Changing a minibinder against a Paenibacillus helix-turn-helix protein

Target, a helix-turn-helix protein from Paenibacillus: MSHPLSINLEQQKLLASALRVKLLHALKDTPRTVKQISVQLEETPGNVHYHLKRLLEGKLVEIVETRELNGIVEKYYKSVATVFHSRSHPRPGVETRLLLSAEEALQLKQEFVELLGKWEERTSLRKREPDHRDLLINVDIVPAEEGH

Starting binder: MSRRRREESEEERERRIRRFLEETEPTFSYFERLIEEEEENGNGDGRLSDEFFERFPSLQHLYFELLDALQQ

In silico complex, binder last:
């Protein structure tokens, strides 16, 4: 797992924009310029710059390099973390061991992602009722010998 | 929901993941609008913040993970 960042409420509100989440994702591993991001996300450079300014002000991205070529200055942006958490909790969990091929492990991960997406869509706007419990779901698929 | 999808082509999986992403974006817009309304009315009672923290971070993480799945 990469370095997670615990974010405050104002930072979380910035991530209510799907475009800003896409920007963070595009910047998680590789620094990129506005132009590179604009091409990758099929957004105008002006729109990308506007949202990057918001993320920069919110300290979710940083400028990691500035280059000048032929009088043109280009800034390279990168996300400050690769994983973002709004809260940090130790989690109780249940582990199991499965003997899987690499292809099967990838497929299982994707099935979990899709399953959780459907549940989040089903419940995302639900009004809270007394019989509801706030449940955190975390799924880790890792080699048993490397970390667990 | 959990069908025998292991025979699905990579292109079919990618299209399905993109559809999931598109289907979640209105929920992002809804929360963005609620945040704007709370800021207009001041940082009033904190109810939006509690609901936002309890429900929206899972959606953000899932959206992020779906983007990861597309880059494979």
């Amino acid at each position: 797992m990469s370095h997670p960042l615990s974010i405050n409420l104002e930072q979380q509100k910035l991530l209510a924009s799907a475009l800003r989440v896409k920007l963070l994702h595009a910047l998680k591993d590789t620094p990129r310029t506005v132009k590179q991001i604009s091409v990758q996300l099929e957004e105008t450079p002006g729109n990308v710059h506007y949202h990057l300014k918001r993320l920069l002000e919110g300290k979710l991205v940083e400028i990691v390099e500035t280059r000048e070529l032929n009088g043109i200055v280009e800034k390279y942006y990168k996300s400050v973390a690769t994983v973002f958490h709004s809260r940090s909790h130790p989690r109780p969990g249940v582990e199991t061991r499965l003997l899987l091929s690499a292809e099967e492990a990838l497929q299982l991960k994707q099935e979990f992602v899709e399953l959780l997406g459907k549940w989040e869509e089903r419940t995302s706007l639900r009004k809270r009722e007394p019989d509801h419990r706030d449940l955190l779901i975390n799924v880790d698929i890792v080699p048993a010998e490397e970390g667990h | 929901m959990s069908r025998r999808r292991r025979e699905e082509s990579e292109e079919e999986r990618e299209r399905r993941i993109r559809r999931f992403l598109e289907e979640t974006e209105p929920t992002f817009s809804y929360f963005e609008r609620l945040i704007e309304e709370e800021e207009e009315n001041g940082n009033g009672d904190g109810r939006l913040s509690d609901e936002f923290f309890e429900r929206f971070p899972s959606l953000q993480h899932l959206y992020f993970e779906l983007l990861d799945a597309l880059q494979q």

All structures and binding effects here are computed rather than measured, and may be mistaken.

Problem: Is the P57F mutant going to bind the target worse?

Solution: Yes, far worse by prediction. Pro57, in the binder's second helix, only grazes target Gln12 and Ser86. With phenylalanine there, no reliable complex emerges. The large ring may not fit these surroundings, and the starting design stays the running best.

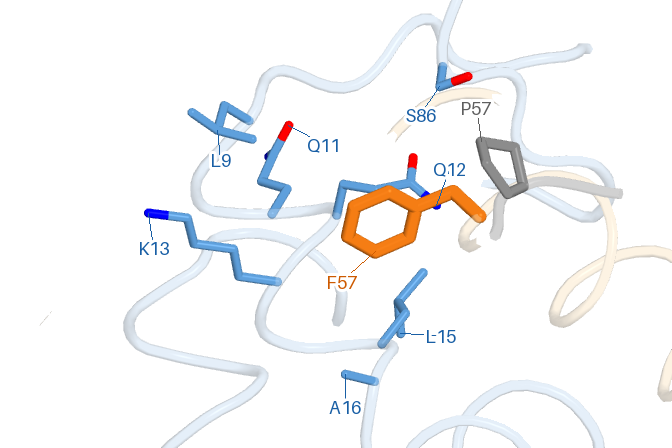
P57F overlaid on the earlier pose near target Gln12 and Ser86, with the old side chain gray, the new one orange and target residues blue. Throughout, dashed lines are the polar contacts of just the one model drawn; the text follows the consensus of the predictions, so the two can differ.

Problem: Is E38I with L62A worth making?

Solution: Probably not; binding is predicted to fall steeply. Binder Glu38, in the first helix, brushes target Lys13, while Leu62, in the second, has no lasting contact. The mutant finds no dependable pose, which such marginal contacts do not explain.

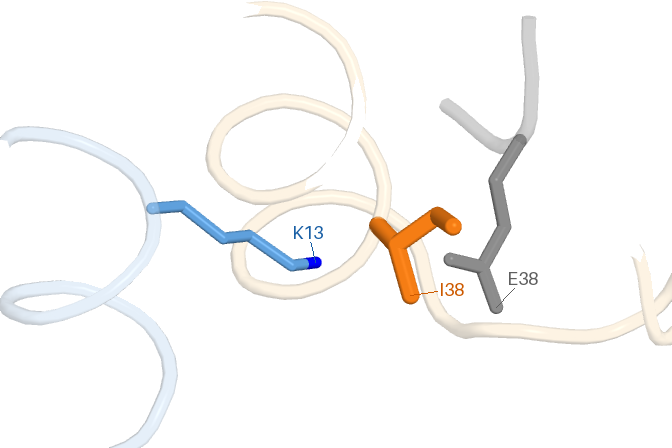
E38I overlaid on the earlier pose beside target Lys13.

Problem: Categorise R16H with F20K: affinity-enhancing, affinity-reducing or affinity-neutral.

Solution: Strongly affinity-reducing, as modelled. Neither of these first-helix binder residues steadily touches the target, yet the mutant's placement becomes uncertain. The contacts offer no reason.

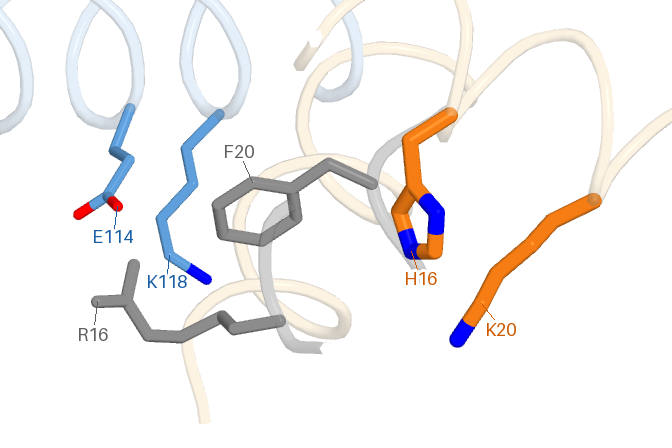
R16H and F20K overlaid on the earlier pose, with target Glu114 and Lys118.

Problem: Classify the Q60A mutant as affinity-enhancing, affinity-reducing or neutral.

Solution: Affinity-reducing, with a large predicted loss. Gln60, in the binder's second helix, hydrogen-bonds to the backbone of target Gln12 and Leu15 and rests against Leu15. Alanine's methyl group cannot make those bonds, and no trustworthy pose remains. The starting design seems to depend on this amide.

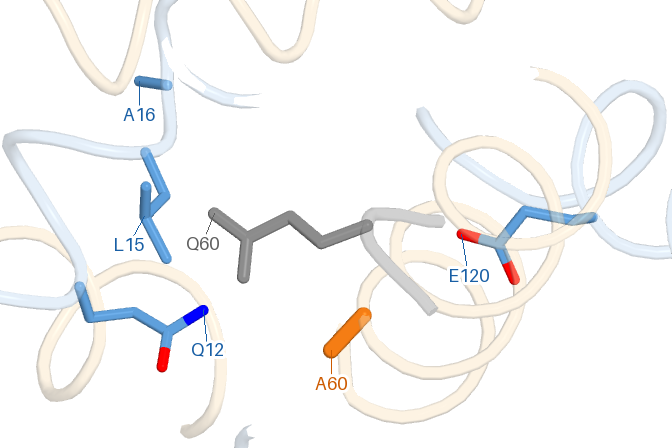
Q60A overlaid on the earlier pose near target Gln12, Leu15 and Ala16.

Problem: Will H61A with L62I bind the target worse?

Solution: Yes, much worse in the prediction. In the binder's second helix, His61 skims target Phe84 and His85, and Leu62 holds no contact. The mutant cannot be placed reliably, and these slight contacts leave the cause unclear.

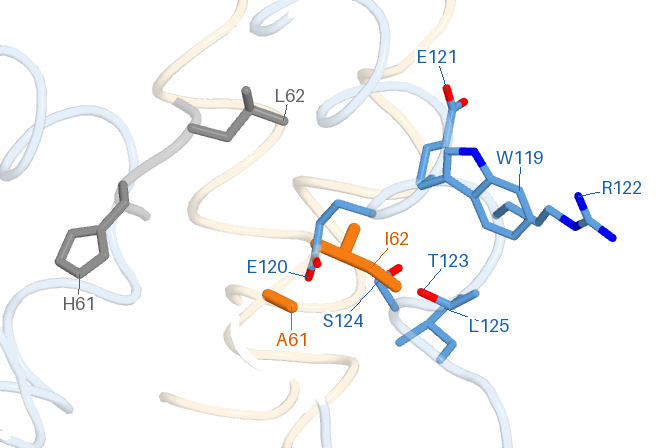
H61A and L62I overlaid on the earlier pose, with target Trp119 through Leu125.

Problem: Consider R5M, F20H, E25H and D68A for the binder. Are they worth it?

Solution: Probably not; a sharp drop in binding is expected. Binder Arg5, in a loop, and Phe20 have no stable contacts. First-helix Glu25 forms a salt bridge with target Lys22, while second-helix Asp68 forms one with Lys28 and hydrogen-bonds to His25. Removing both acids may explain why the pose is lost, but no change is tested alone.

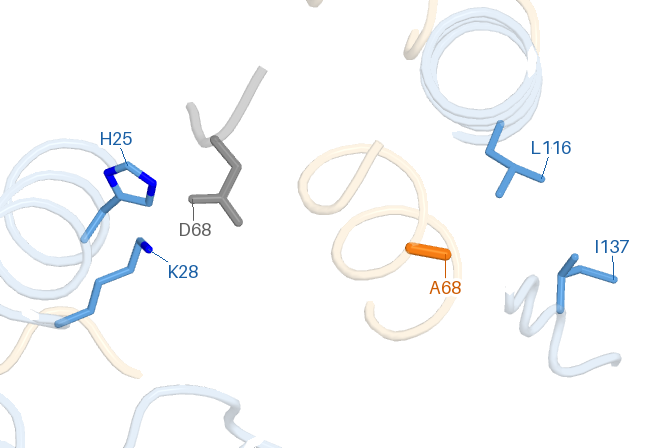
D68A overlaid on the earlier pose near target His25 and Lys28.

Problem: Is the combination R6E, I17V, S49A and F64V affinity-enhancing, affinity-reducing or affinity-neutral?

Solution: Affinity-reducing, and heavily so by computation. Of these binder residues, only Phe64 in the second helix steadily meets the target, lying against Leu24, His25 and Lys28. Valine has much less reach, making it a plausible but unproven cause of the unresolved pose.

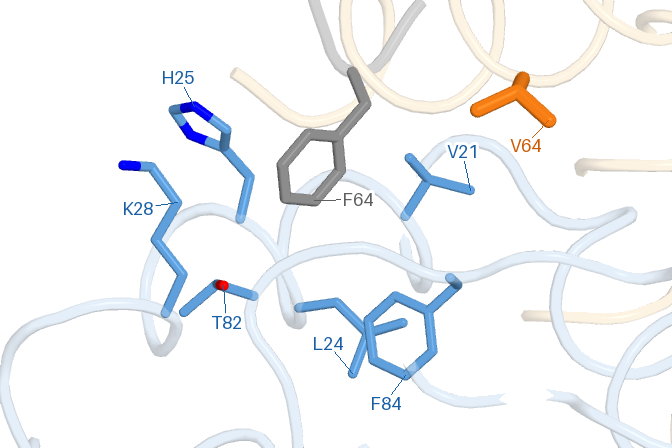
F64V overlaid on the earlier pose near target Leu24, His25 and Lys28.

Problem: How would you classify L67A: affinity-enhancing, affinity-reducing or neutral?

Solution: Predicted to be severely affinity-reducing. Leu67, in the binder's second helix, nestles against target Lys22 and His25. Alanine yields no credible complex, suggesting that leucine's nonpolar bulk is needed against the lysine's hydrocarbon stem and the histidine ring.

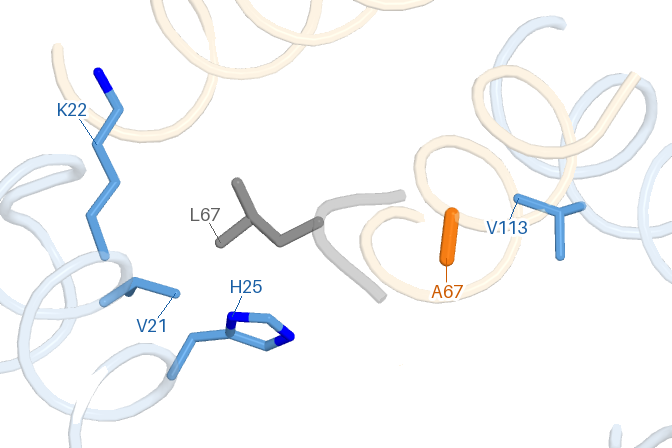
L67A overlaid on the earlier pose near target Val21, Lys22 and His25.

Problem: Is the mutant carrying R13A and L59P going to bind worse?

Solution: Yes, the predicted loss is large. Neither binder residue keeps a target contact, but the mutant has no settled pose. Proline lacks a backbone hydrogen-bond donor and could distort the second helix, although R13A in the first may contribute. The starting design remains the running best.

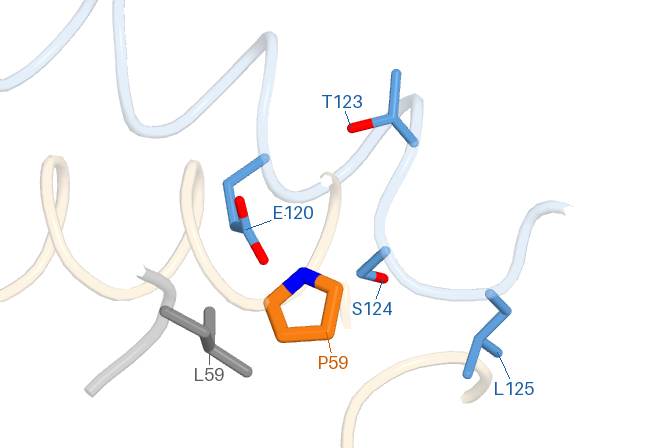
L59P overlaid on the earlier pose, with target Glu120, Thr123, Ser124 and Leu125.

Problem: Is F56L with H61Q worth trying?

Solution: Probably, yes. A gain in binding is predicted. In the binder's second helix, Phe56 covers target Leu15 and Ala16, whereas Leu56 touches only Ala16. Gln61 turns histidine's glancing contact into packing against target Phe84 and a hydrogen bond to its backbone. Binder Glu65 also gains a salt bridge with target Lys109. The amide's hold on the Phe84 loop may help, though the changes are not separated. Both enter the running best.

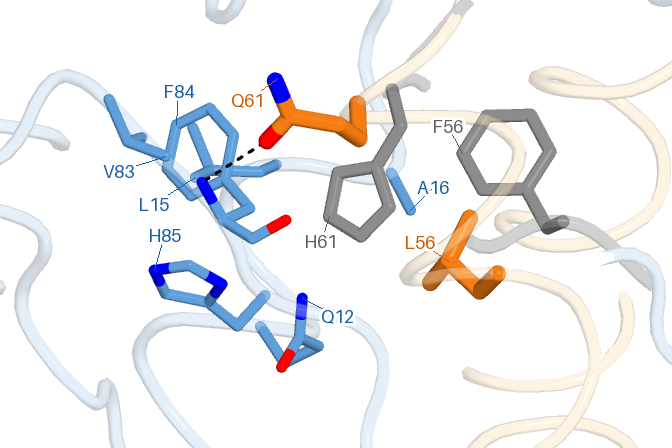
F56L and H61Q with target Leu15, Ala16, Phe84 and His85.

Problem: Categorise P57F, now made on this running best: affinity-enhancing, affinity-reducing or affinity-neutral.

Solution: Affinity-enhancing, according to the prediction. Binder Pro57 rests on target Gln12, but Phe57 reaches Phe84, His85 and Ser86 as the pose shifts. Binder Phe53 gains contact with target Gln12, while binder Phe20 and Glu23 leave target Lys118 and Glu121. The same change fares badly on the starting design, so Leu56, Gln61 or both apparently let the ring settle against the loop. P57F is kept.

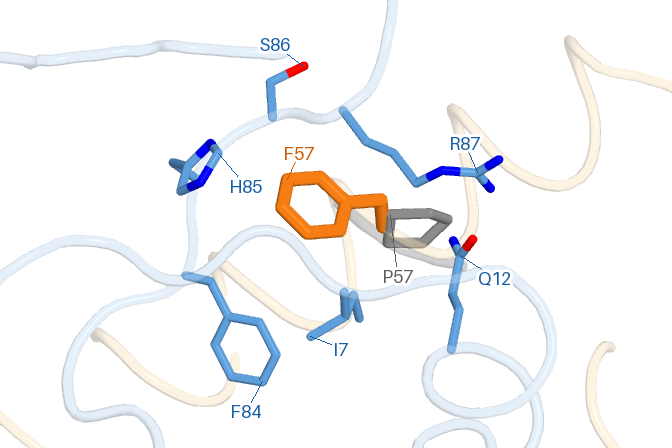
P57F with target Gln12, Phe84, His85 and Ser86.

Problem: Classify E32D with F53R as affinity-enhancing, affinity-reducing or neutral.

Solution: Affinity-reducing, by a wide computed margin. Binder Glu32, in the first helix, touches target Ala16 and Ser17 and forms a salt bridge with Arg20. Second-helix Phe53 lies across target Leu9, Gln12 and Lys13. Aspartate may fall short of Arg20, and arginine brings positive charge toward Lys13. Either could explain the lack of a reliable pose.

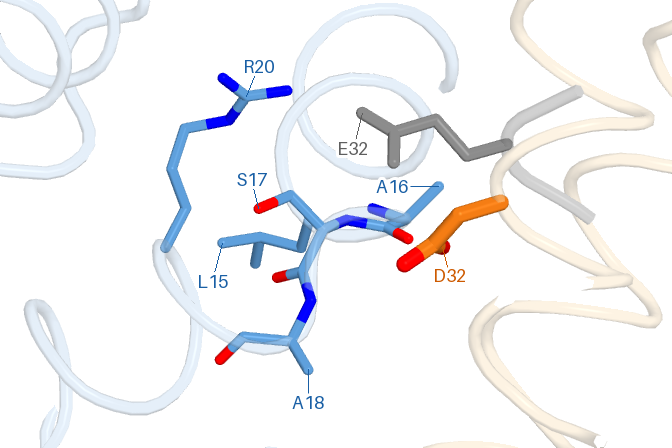
E32D overlaid on the earlier pose near target Ala16, Ser17 and Arg20.

Problem: Will E14A, Q60A, E65D and D68S together make the binder bind worse?

Solution: No, better binding is predicted. In a shifted pose, binder Ala60 gives up glutamine's backbone hydrogen bonds but fits against target Leu15 and Phe84, and binder Leu56 now reaches Leu15. Ser68 keeps the hydrogen bonds to target His25 without the Lys28 salt bridge. Asp65 just grazes target His85, and position 14 stays clear of the target. Q60A does poorly on the starting design; perhaps the added packing around Phe84 now makes the amide dispensable. No change earns sole credit, and all four join the running best.

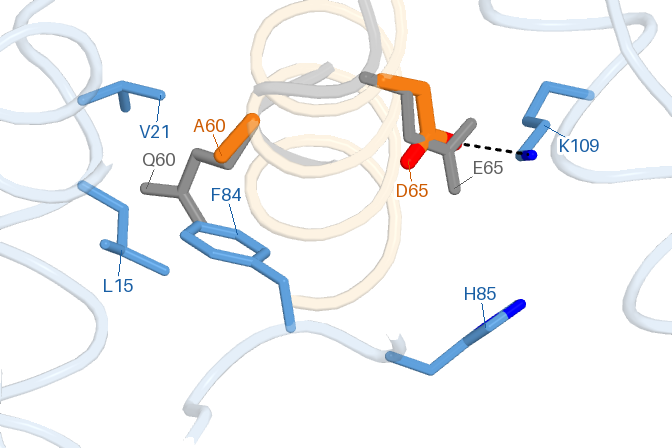
Q60A and E65D, with the old binder overlaid on the new pose, near target Leu15, Phe84 and His85.

Problem: What about M1N with E54R: worth it?

Solution: Not for binding; little difference is expected. The binder's first residue stays off the target either way. In the second helix, Glu54 has no steady partner and Arg54 merely brushes target Ser2. Both seem peripheral, and neither change is kept.

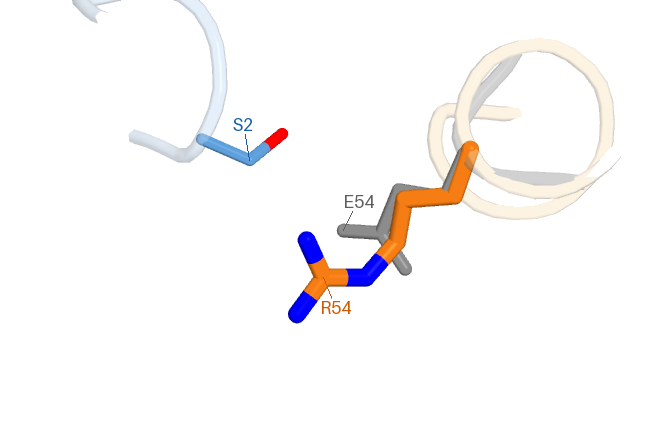
E54R near target Ser2, with the old binder overlaid on the new pose.

Problem: Categorise F20I, I35G, F53Y and S68D together: affinity-enhancing, affinity-reducing or affinity-neutral.

Solution: Affinity-reducing in the prediction. The pose shifts, and glycine at binder position 35 loses isoleucine's packing against target Lys13, perhaps also loosening the first helix. Tyr53 preserves phenylalanine's contacts, and Ile20 makes none. Asp68 restores the salt bridge to target Lys28, yet the combination still falls behind. I35G is a likely but unisolated cause, and the running best stands.

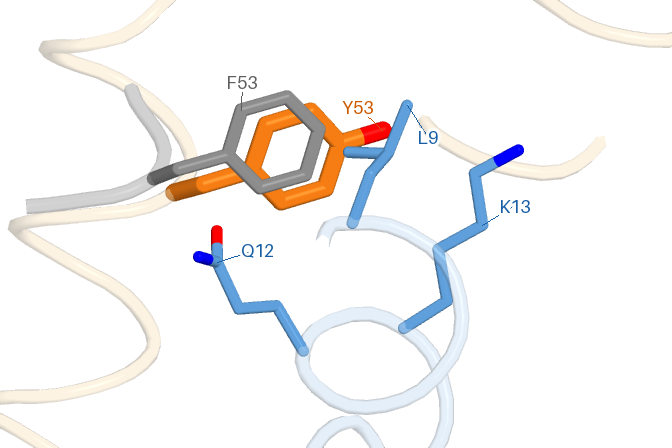
F53Y near target Leu9, Gln12 and Lys13, with the old binder overlaid on the new pose.

Problem: Classify the mutant with E32D, E51D, F53Q and A60L as affinity-enhancing, affinity-reducing or neutral.

Solution: Affinity-reducing, with a steep predicted decline and no dependable pose. Binder Glu51 has no lasting contact, but the other changes shorten the acid facing target Arg20, remove the ring covering Leu9, and add bulk against Leu15 and Phe84. Any of these could be responsible, so the running best is retained.

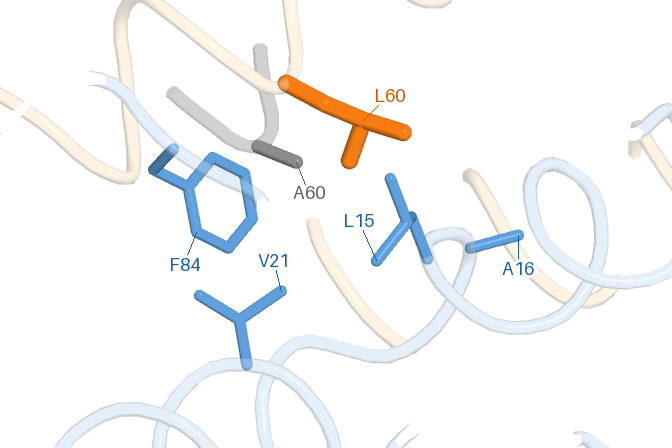
A60L overlaid on the earlier pose near target Leu15 and Phe84.

The best design overall carries E14A, F56L, P57F, Q60A, H61Q, E65D and D68S, and is predicted to bind far better than the start.

Final binder: MSRRRREESEEERARRIRRFLEETEPTFSYFERLIEEEEENGNGDGRLSDEFFERLFSLAQLYFDLLSALQQ

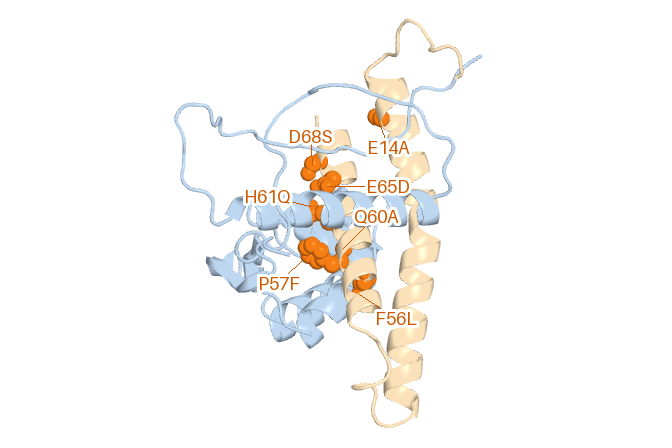
The whole final complex, with the target pale blue, the binder pale orange and side chains that differ from the start as orange spheres.

The predictions favor a largely nonpolar face on the binder's second helix. Aromatic Phe53 covers target Leu9, Gln12 and Lys13, while Leu56 meets Leu15 and Ala16. Phe57 ends up against target Leu5, Ile7, Leu15 and Phe84, with small Ala60 beside it. Binder Tyr63, Phe64 and Leu67 supply bulk along the target helix from Ala18 to His25. Polar groups complete this face: binder Gln61 hydrogen-bonds to the backbone of target His85, and Ser68 to His25.

On the first helix, the favored design sets Phe28 against target Ala16 through Val21 and Ile35 against Lys13, with glutamates 25, 32 and 39 pairing with target Lys22, Arg20 and Lys13.

The predictions argue against trimming binder Leu67 and, less certainly because these changes come in groups, against shrinking Phe64, Ile35 or Glu32, replacing the ring at 53 with a polar chain, enlarging Ala60 or putting proline at 59. They favor Phe57 and Ala60 only in designs that already carry Leu56 and Gln61.